# Fitting an antibody to a DksA C4-type domain

How does an antibody grip a surface where acidic side chains, exposed tyrosines and the edge of a β-sheet lie side by side? Charges need partners, rings need cover, and backbone groups need well-aimed hydrogen bonds. This is the problem posed by a site on the DksA C4-type domain-containing protein of Comamonas aquatica. All structures and outcomes here are computed predictions, and none comes from an assay.

Target sequence: MSAPLHPLLEDVQLECRNGWYNIVRVLCEQLQDQADRFGAPEPKVLEVKEKYGTLHFYANQCSQTQYALIELAEELSAHTCEVCGKAATLRRFGWLQTLCEEHAEDAGTC

Starting antibody Fv: VH: EVQLVESGGGLVQPGGSLRLSCAASGFSVYLKGVHWVRQAPGKGLEWVAVIKRSGLLTAYADSVKGRFTISADTSKNTAYLQMNSLRAEDTAVYYCARDLYSSQGGIAYWGQGTLVTVSS VL: DIQMTQSPSSLSASVGDRVTITCRASQDIRFFLAWYQQKPGKAPKLLIYSASELQSGVPSRFSGSGSGTDFTLTISSLQPEDFATYYCQQYDDYPWTFGQGTKVEIK

The predicted pose of the binder on its target:
């Protein structure tokens, strides 16, 4: 069992590929910073997954600033390869995925 | 300030076509997307369609698939609902709307609606 | 498609009563449920999202509970301005779907 990317994810299974792990970790750090330094609530993270080709980061009891950070992270995932984390675009291969050129070529050759 | 303004409603005969417009301000239709929700007179709410990312993500209710097409012009920050092969049961007030937070909430922002009447 | 079933279809209650409305999903939608209030001639107003999160500006007498398939909207002390029709709606997956509505009439 590996340690979670951040303490906020202690009870959460990440249901996305590794290419977004830095986005998720940095997001959690910023959500925690809002609670620690700016009086925002401690968010309760319930689910982290890929949905419709982008990151879905579901949390309750967030401030407006924390929800805006979540939205930013989810939008960054639309430009980040879900496999490797390189620059990418949202693409349709029967379902939506955000893939870099290399991994889009692999998906397209199946 | 988030605002959505529908236009283009009116009277149309069965089998006809109509295009609704949803002019949005205070947010990007690309990022947040736009939904259409309708309500037949005296009836409940029915979700109709969504568009995000200039059409890379679209979805439709089964009752309108193949007849309605949602589109957007992100340069005008405007969404459209092209309604073809209209039927009497399509008579409704049509709302354009936006969700609260892209993955976190329900539909928080609603226009005032535009009436579409399909009758001979 | 995920079907949403509300109960009851209508109810009458007095000012000050506790009112509960239930909503059942045909499959597990986790917490992806919203409640709306709609008054005649007006667009719907979001009350609750994420099953239990109160929207800004909504009075604290409104609360939501539940997860999975069974959800409840509660008005702890009904006020005259709460006369309206209430809808639940799932946003777990497309197509998004609403319950059929619950009309609340004040005696």

Residues are numbered sequentially along each chain, without an antibody numbering scheme. The heavy chain meets a helix carrying target Y67, E71 and E75, while the light chain lies over strands carrying target E47, K51 and Y58. Each mutant is built on the best design so far and compared with it.

## The heavy loops and the surroundings of target Y58

Once heavy L31→I and heavy L56→Y are in the sequence, affinity is predicted to be lower. Heavy L31 originally rests against target E75, while heavy L56 touches target L90 and makes a backbone hydrogen bond to target R92. The mutant cannot be placed reliably, and the two replacements cannot be judged separately here.

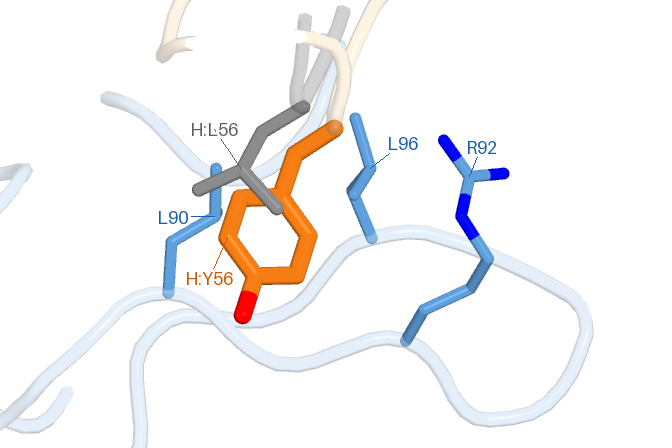
Heavy L56→Y near target L90, R92 and L96, with the old side chain gray, the new one orange and target residues blue. Dashes in these pictures mark polar contacts in a single prediction; only those that persist from model to model count as bonds in the text.

The computed verdict on heavy Q104→W is reduced binding. The glutamine hydrogen-bonds to the backbone of target F57 and A59 and lies against target Y58 and Y67. Tryptophan gives no dependable complex, plausibly because its bulky ring cannot reproduce the amide's bonds to the strand.

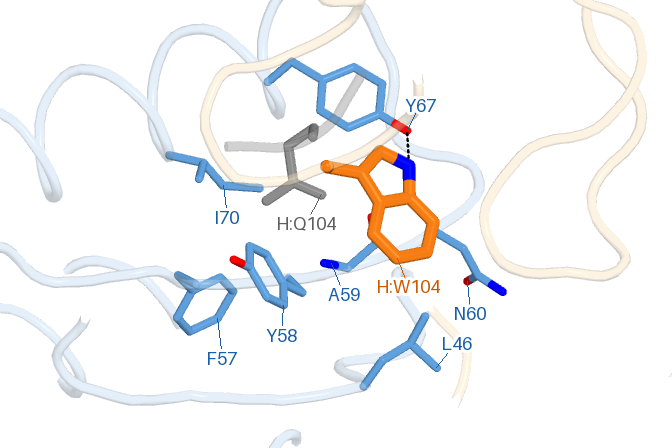
Heavy Q104→W beside target F57, Y58, A59 and Y67.

The modeled comparison suggests that heavy S103→P loosens binding. The serine only grazes target H56 and Y58, yet the mutant's position becomes uncertain. Proline restricts the backbone and may distort CDR-H3 right beside heavy Q104.

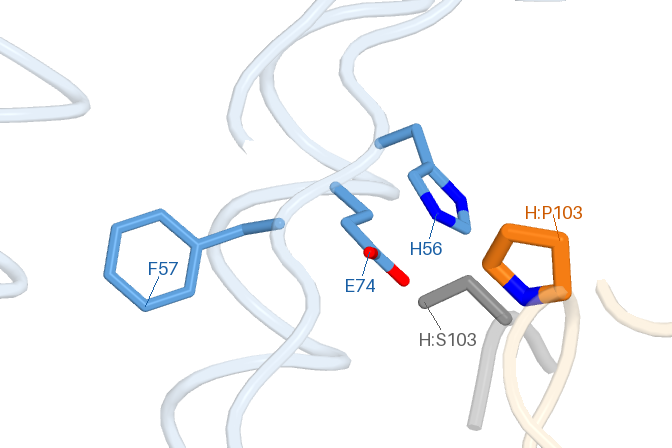
Heavy S103→P near target H56, F57 and E74.

With light S50→V in place, expected affinity is lower. The serine nestles against target Y58 and hydrogen-bonds to it, whereas the mutant has no trustworthy placement. Valine adds bulk and lacks a hydroxyl, and either could matter. The starting design remains the best design so far.

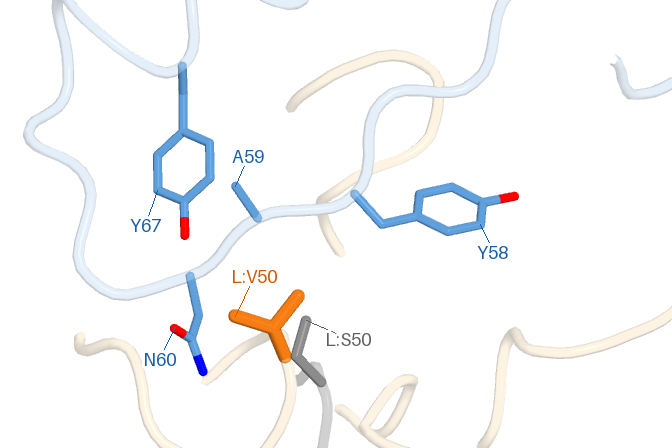
Light S50→V near target Y58, A59, N60 and Y67.

## CDR-H2 and the light-chain rim

The predicted verdict on heavy G55→F with heavy L57→I is improved binding. Glycine makes no lasting contact, but the new ring lies across target T54, E74 and E75. Even glutamates offer a nonpolar stem for a ring to cover. Heavy I57 keeps the leucine's contact with target Y52, while target L96 passes to heavy L56.

Target E75 also changes partners, losing heavy L31 and its salt bridge to heavy R53 but gaining a salt bridge to heavy K52 and a hydrogen bond to heavy S54. Both replacements carry forward, though this mutant alone cannot divide the credit.

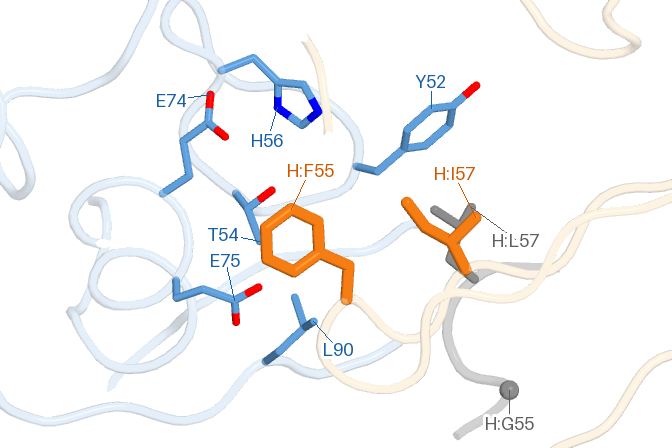
Heavy G55→F and L57→I near target Y52, T54, E74 and E75, with the old binder laid onto the new pose.

Modeling suggests that heavy L56→Y, now made alone, greatly loosens binding. The leucine sits against target L90 and L96, with its backbone bonded to target R92. Tyrosine again leaves the complex unresolved, suggesting that this nonpolar patch cannot accommodate a large, hydroxyl-tipped ring.

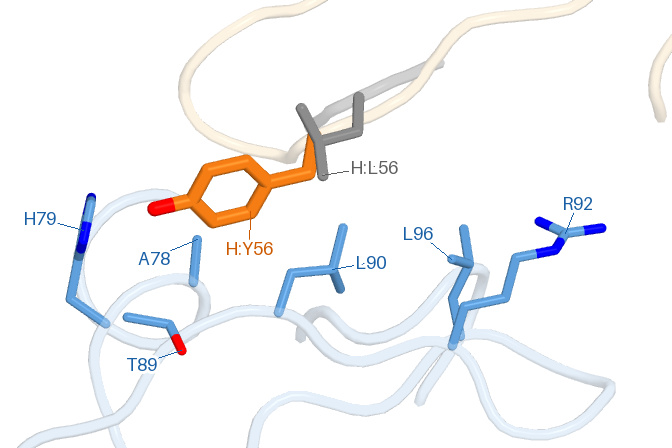
Heavy L56→Y beside target L90, R92 and L96.

Once heavy S54→D and light F31→W are introduced, predicted affinity is lower. Light W31 keeps the contacts with target L46 and Y58 and adds target E47. Heavy D54, however, gives up the hydrogen bond to target E75 and merely brushes target H79. The heavy K52 salt bridge goes too, as do the contacts of heavy F55 with target T54 and E74, although heavy R53 and I57 gain contacts. Repulsion between aspartate and target E75 is a plausible cause, but neither replacement is isolated.

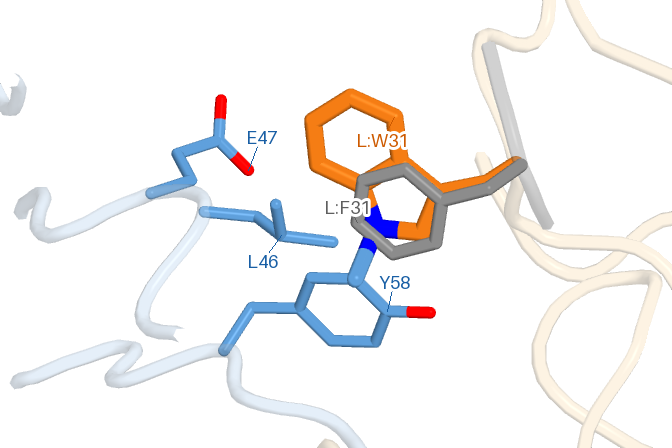
Light F31→W beside target L46, E47 and Y58.

The computed verdict on light R30→W with light Y94→L is essentially unchanged binding. Arginine forms a salt bridge with target E47 but sits near the like charge of target K49. Tryptophan simply leans on target E47, shedding attraction and repulsion together. Light L94 largely loses the tyrosine's contact with target Y52, and light E53 loses a hydrogen bond to target N60. The effects may offset one another, and the pair is not kept.

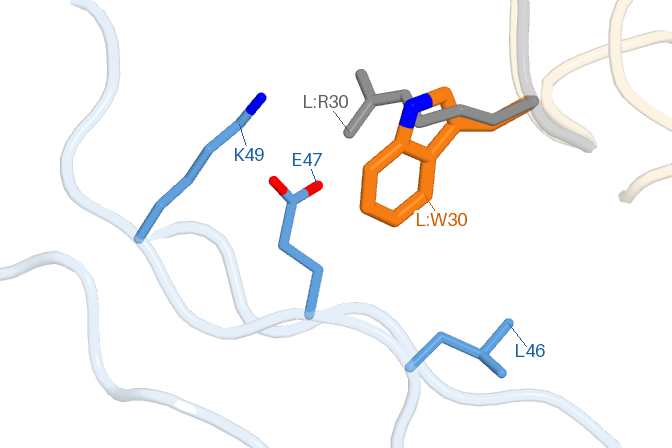
Light R30→W near target L46, E47 and K49.

The calculation suggests that heavy S54→T sharply loosens binding. Threonine retains the hydroxyl that serine offers to target E75, yet no reliable complex emerges. Its extra methyl group may crowd the turn or misdirect that hydroxyl.

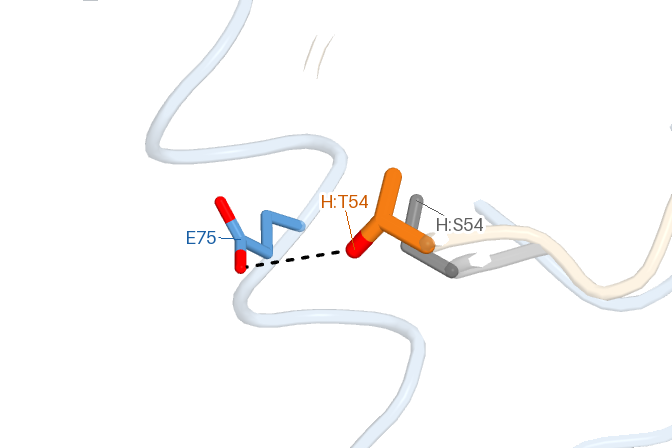
Heavy S54→T beside target E75.

With heavy F55→Y and light F32→Y in the sequence, affinity is expected to be lower. Both new hydroxyls find partners, heavy Y55 with target E75 and light Y32 with target E47, and light E53 bonds to the backbone of target Q61. But the heavy ring leaves target E74, and heavy K52 and S54 both lose their bonds to target E75. The new hydrogen bonds may not repay the ones displaced. Neither replacement is kept.

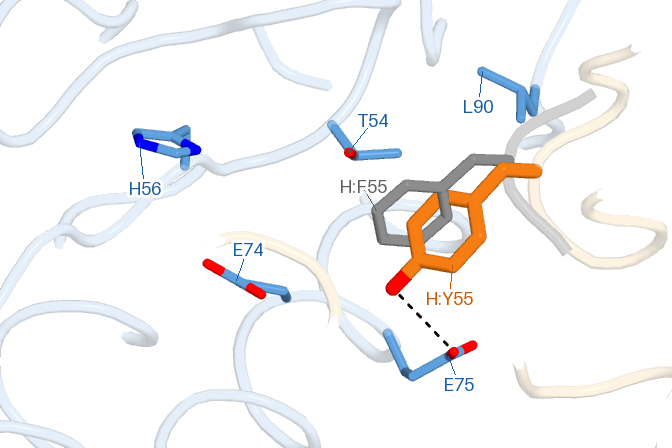
Heavy F55→Y near target T54, E74 and E75.

The predicted verdict on heavy F55→G is greatly reduced binding. This reversal removes the ring covering target T54, E74 and E75, and the antibody no longer docks convincingly. Because heavy I57 stays in place, the mutant isolates the phenylalanine as an important part of the best design so far.

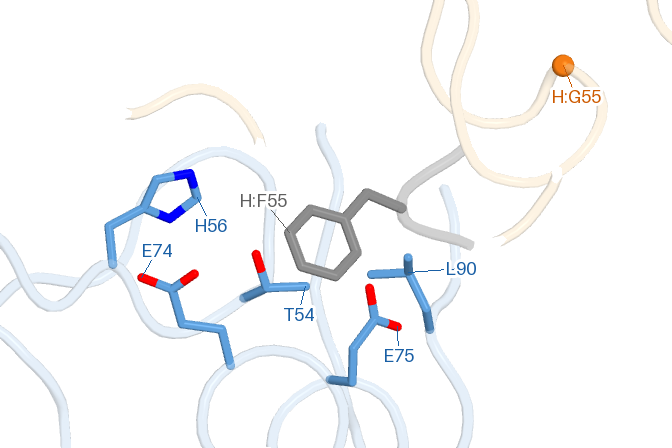
Heavy F55→G near target T54, E74 and E75, with the mutant laid onto the earlier design's pose.

The modeled complex suggests that heavy L56→I with heavy L100→S loosens binding. Isoleucine keeps target L90 but loses target L96 and the backbone bond to target R92. At heavy position 100, a faint contact with target E71 fades. Heavy R53 replaces K52 as the salt-bridge partner of target E75, and heavy F55 slips off target T54 and E74. New contacts from heavy K32 and Y101 evidently do not compensate. Isoleucine's branching may unsettle CDR-H2, though the serine could also contribute, and both are dropped.

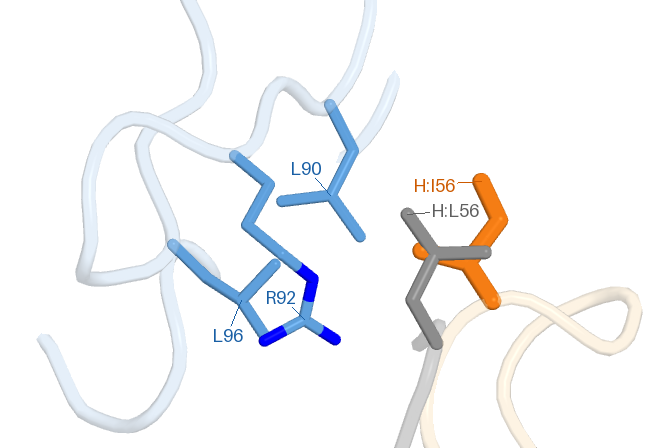
Heavy L56→I beside target L90, R92 and L96.

## The light chain against target Y67 and Y58

Once light Y49→F is in the sequence, predicted affinity is higher. The framework tyrosine scarcely reaches target Y67, whereas phenylalanine settles against it, and light S50 gains a hydrogen bond to target N60. Removing the hydroxyl may let the rings approach without burying a polar group. The replacement carries forward.

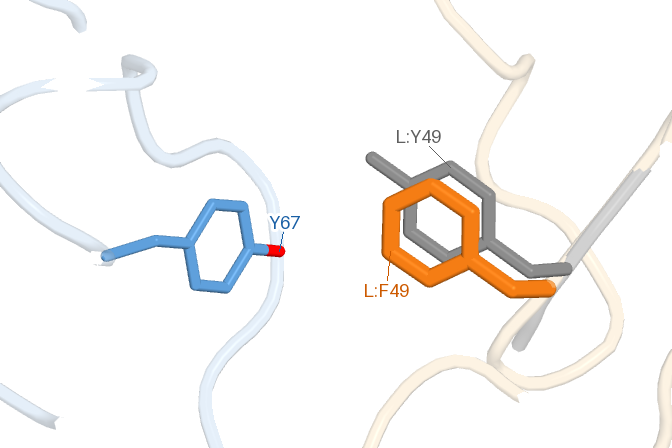
Light Y49→F beside target Y67.

The computed verdict on light F32→L is improved binding. Both side chains rest on target Y58, so the direct contact explains little. Nearby, light R30 gains close contact with target E47, and light D92 regains a salt bridge to target K51. The smaller leucine may give these neighbors room to settle. This mutant becomes the best design so far.

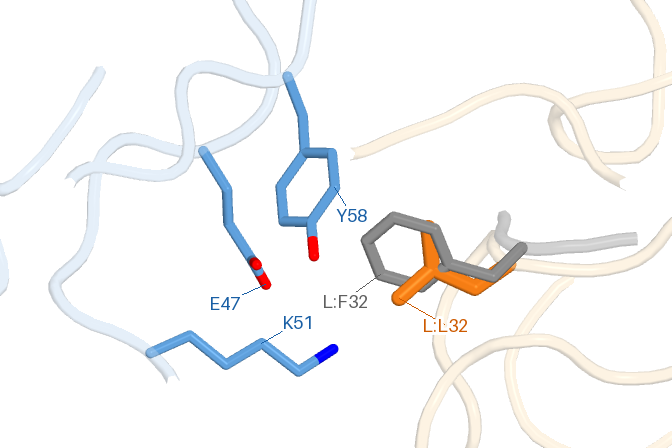
Light F32→L near target E47, K51 and Y58.

## CDR-H3 between helix and strand

The model suggests that heavy Y101→F with heavy S103→R loosens binding. Heavy F101 keeps target Y67 but loses target E71, which heavy S102 now lies against. By this stage heavy S103 touches target H56 and hydrogen-bonds to target E74. Arginine keeps only the histidine contact and forms no salt bridge, perhaps because it is too long for the gap. Neither replacement is tested alone, and neither is kept.

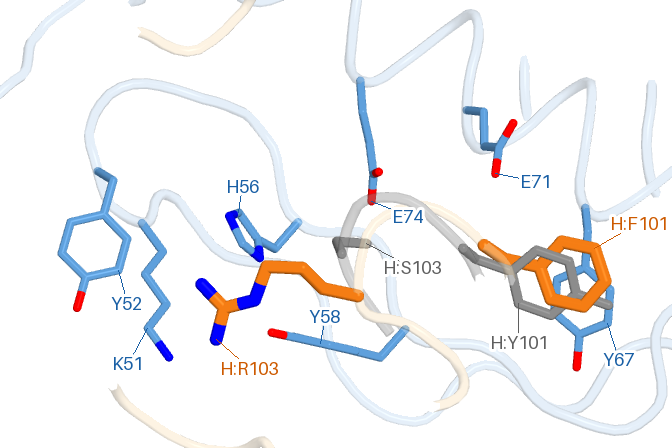
Heavy S103→R and Y101→F near target H56, Y67, E71 and E74.

With heavy Y101→Q in place, expected affinity is about the same. Glutamine still touches target Y67 but loses target E71, and heavy Q104 loses contact with target Y58. A ring therefore seems dispensable at this position, but with no clear gain the tyrosine stays.

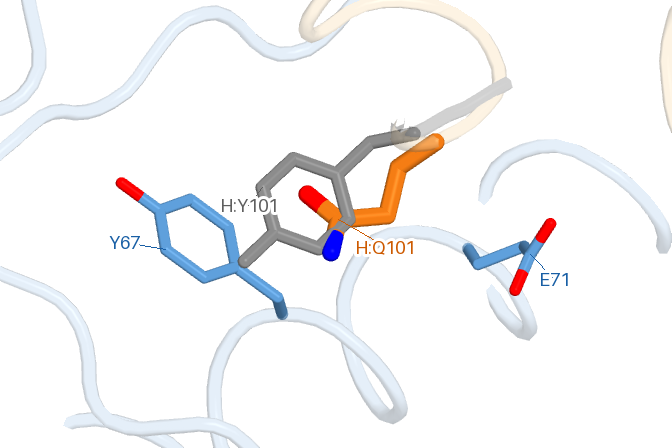
Heavy Y101→Q beside target Y67 and E71.

The predicted verdict on heavy Q104→V is reduced binding. Valine keeps target Y67 but loses target Y58 and the bonds to the backbone of target F57 and A59. Heavy S102 gains a hydrogen bond to target E74, apparently too little in exchange. With both valine and tryptophan faring worse, the amide's bonds to the strand look like the valuable feature.

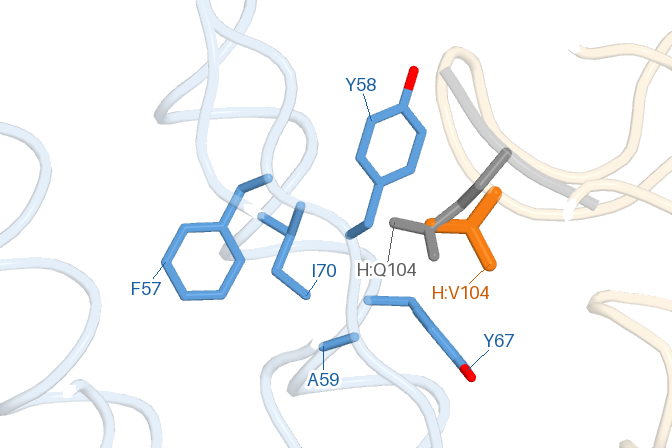
Heavy Q104→V beside target F57, Y58, A59 and Y67.

## What this target wants from a binder

The best design overall combines heavy G55→F and L57→I with light Y49→F and F32→L. It is predicted to bind far better than the start, with a confidently modeled interface.

Final sequence: VH: EVQLVESGGGLVQPGGSLRLSCAASGFSVYLKGVHWVRQAPGKGLEWVAVIKRSFLITAYADSVKGRFTISADTSKNTAYLQMNSLRAEDTAVYYCARDLYSSQGGIAYWGQGTLVTVSS VL: DIQMTQSPSSLSASVGDRVTITCRASQDIRFLLAWYQQKPGKAPKLLIFSASELQSGVPSRFSGSGSGTDFTLTISSLQPEDFATYYCQQYDDYPWTFGQGTKVEIK

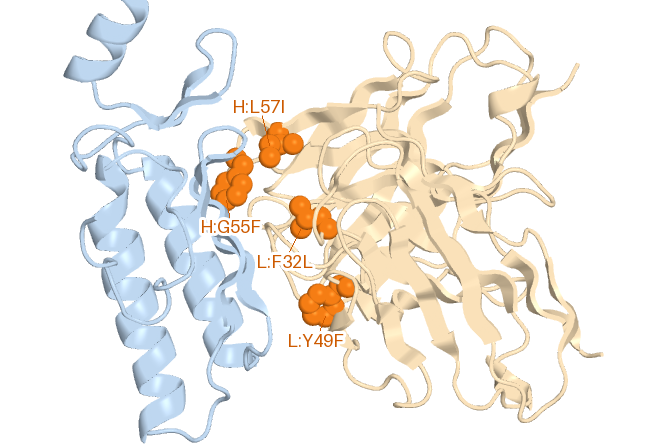
The whole final complex, with the target pale blue, the binder pale orange and side chains that differ from the start as orange spheres.

In CDR-H2, the predictions favor phenylalanine at heavy 55 over target T54, E74 and E75, and leucine at heavy 56 against target L90 and L96. The acidic helix suits positive charges and small hydroxyls: heavy K52 and S54 for target E75, heavy K32 and S102 for target E71, and heavy S103 for target E74. At heavy 104, they favor a glutamine that bonds to the exposed strand backbone.

On the light chain, they favor phenylalanine at 49 near target Y67, leucine at 32 against target Y58, and serine at 50 near target N60. Heavy 101 appears more forgiving, as do light 30 and 94 when changed together.

The predictions argue against tyrosine at heavy 56, threonine at heavy 54, proline at heavy 103 and nonpolar replacements at heavy 104 or light 50. Above all, they caution against disturbing the network around target E75, even when a replacement brings a new hydrogen bond of its own.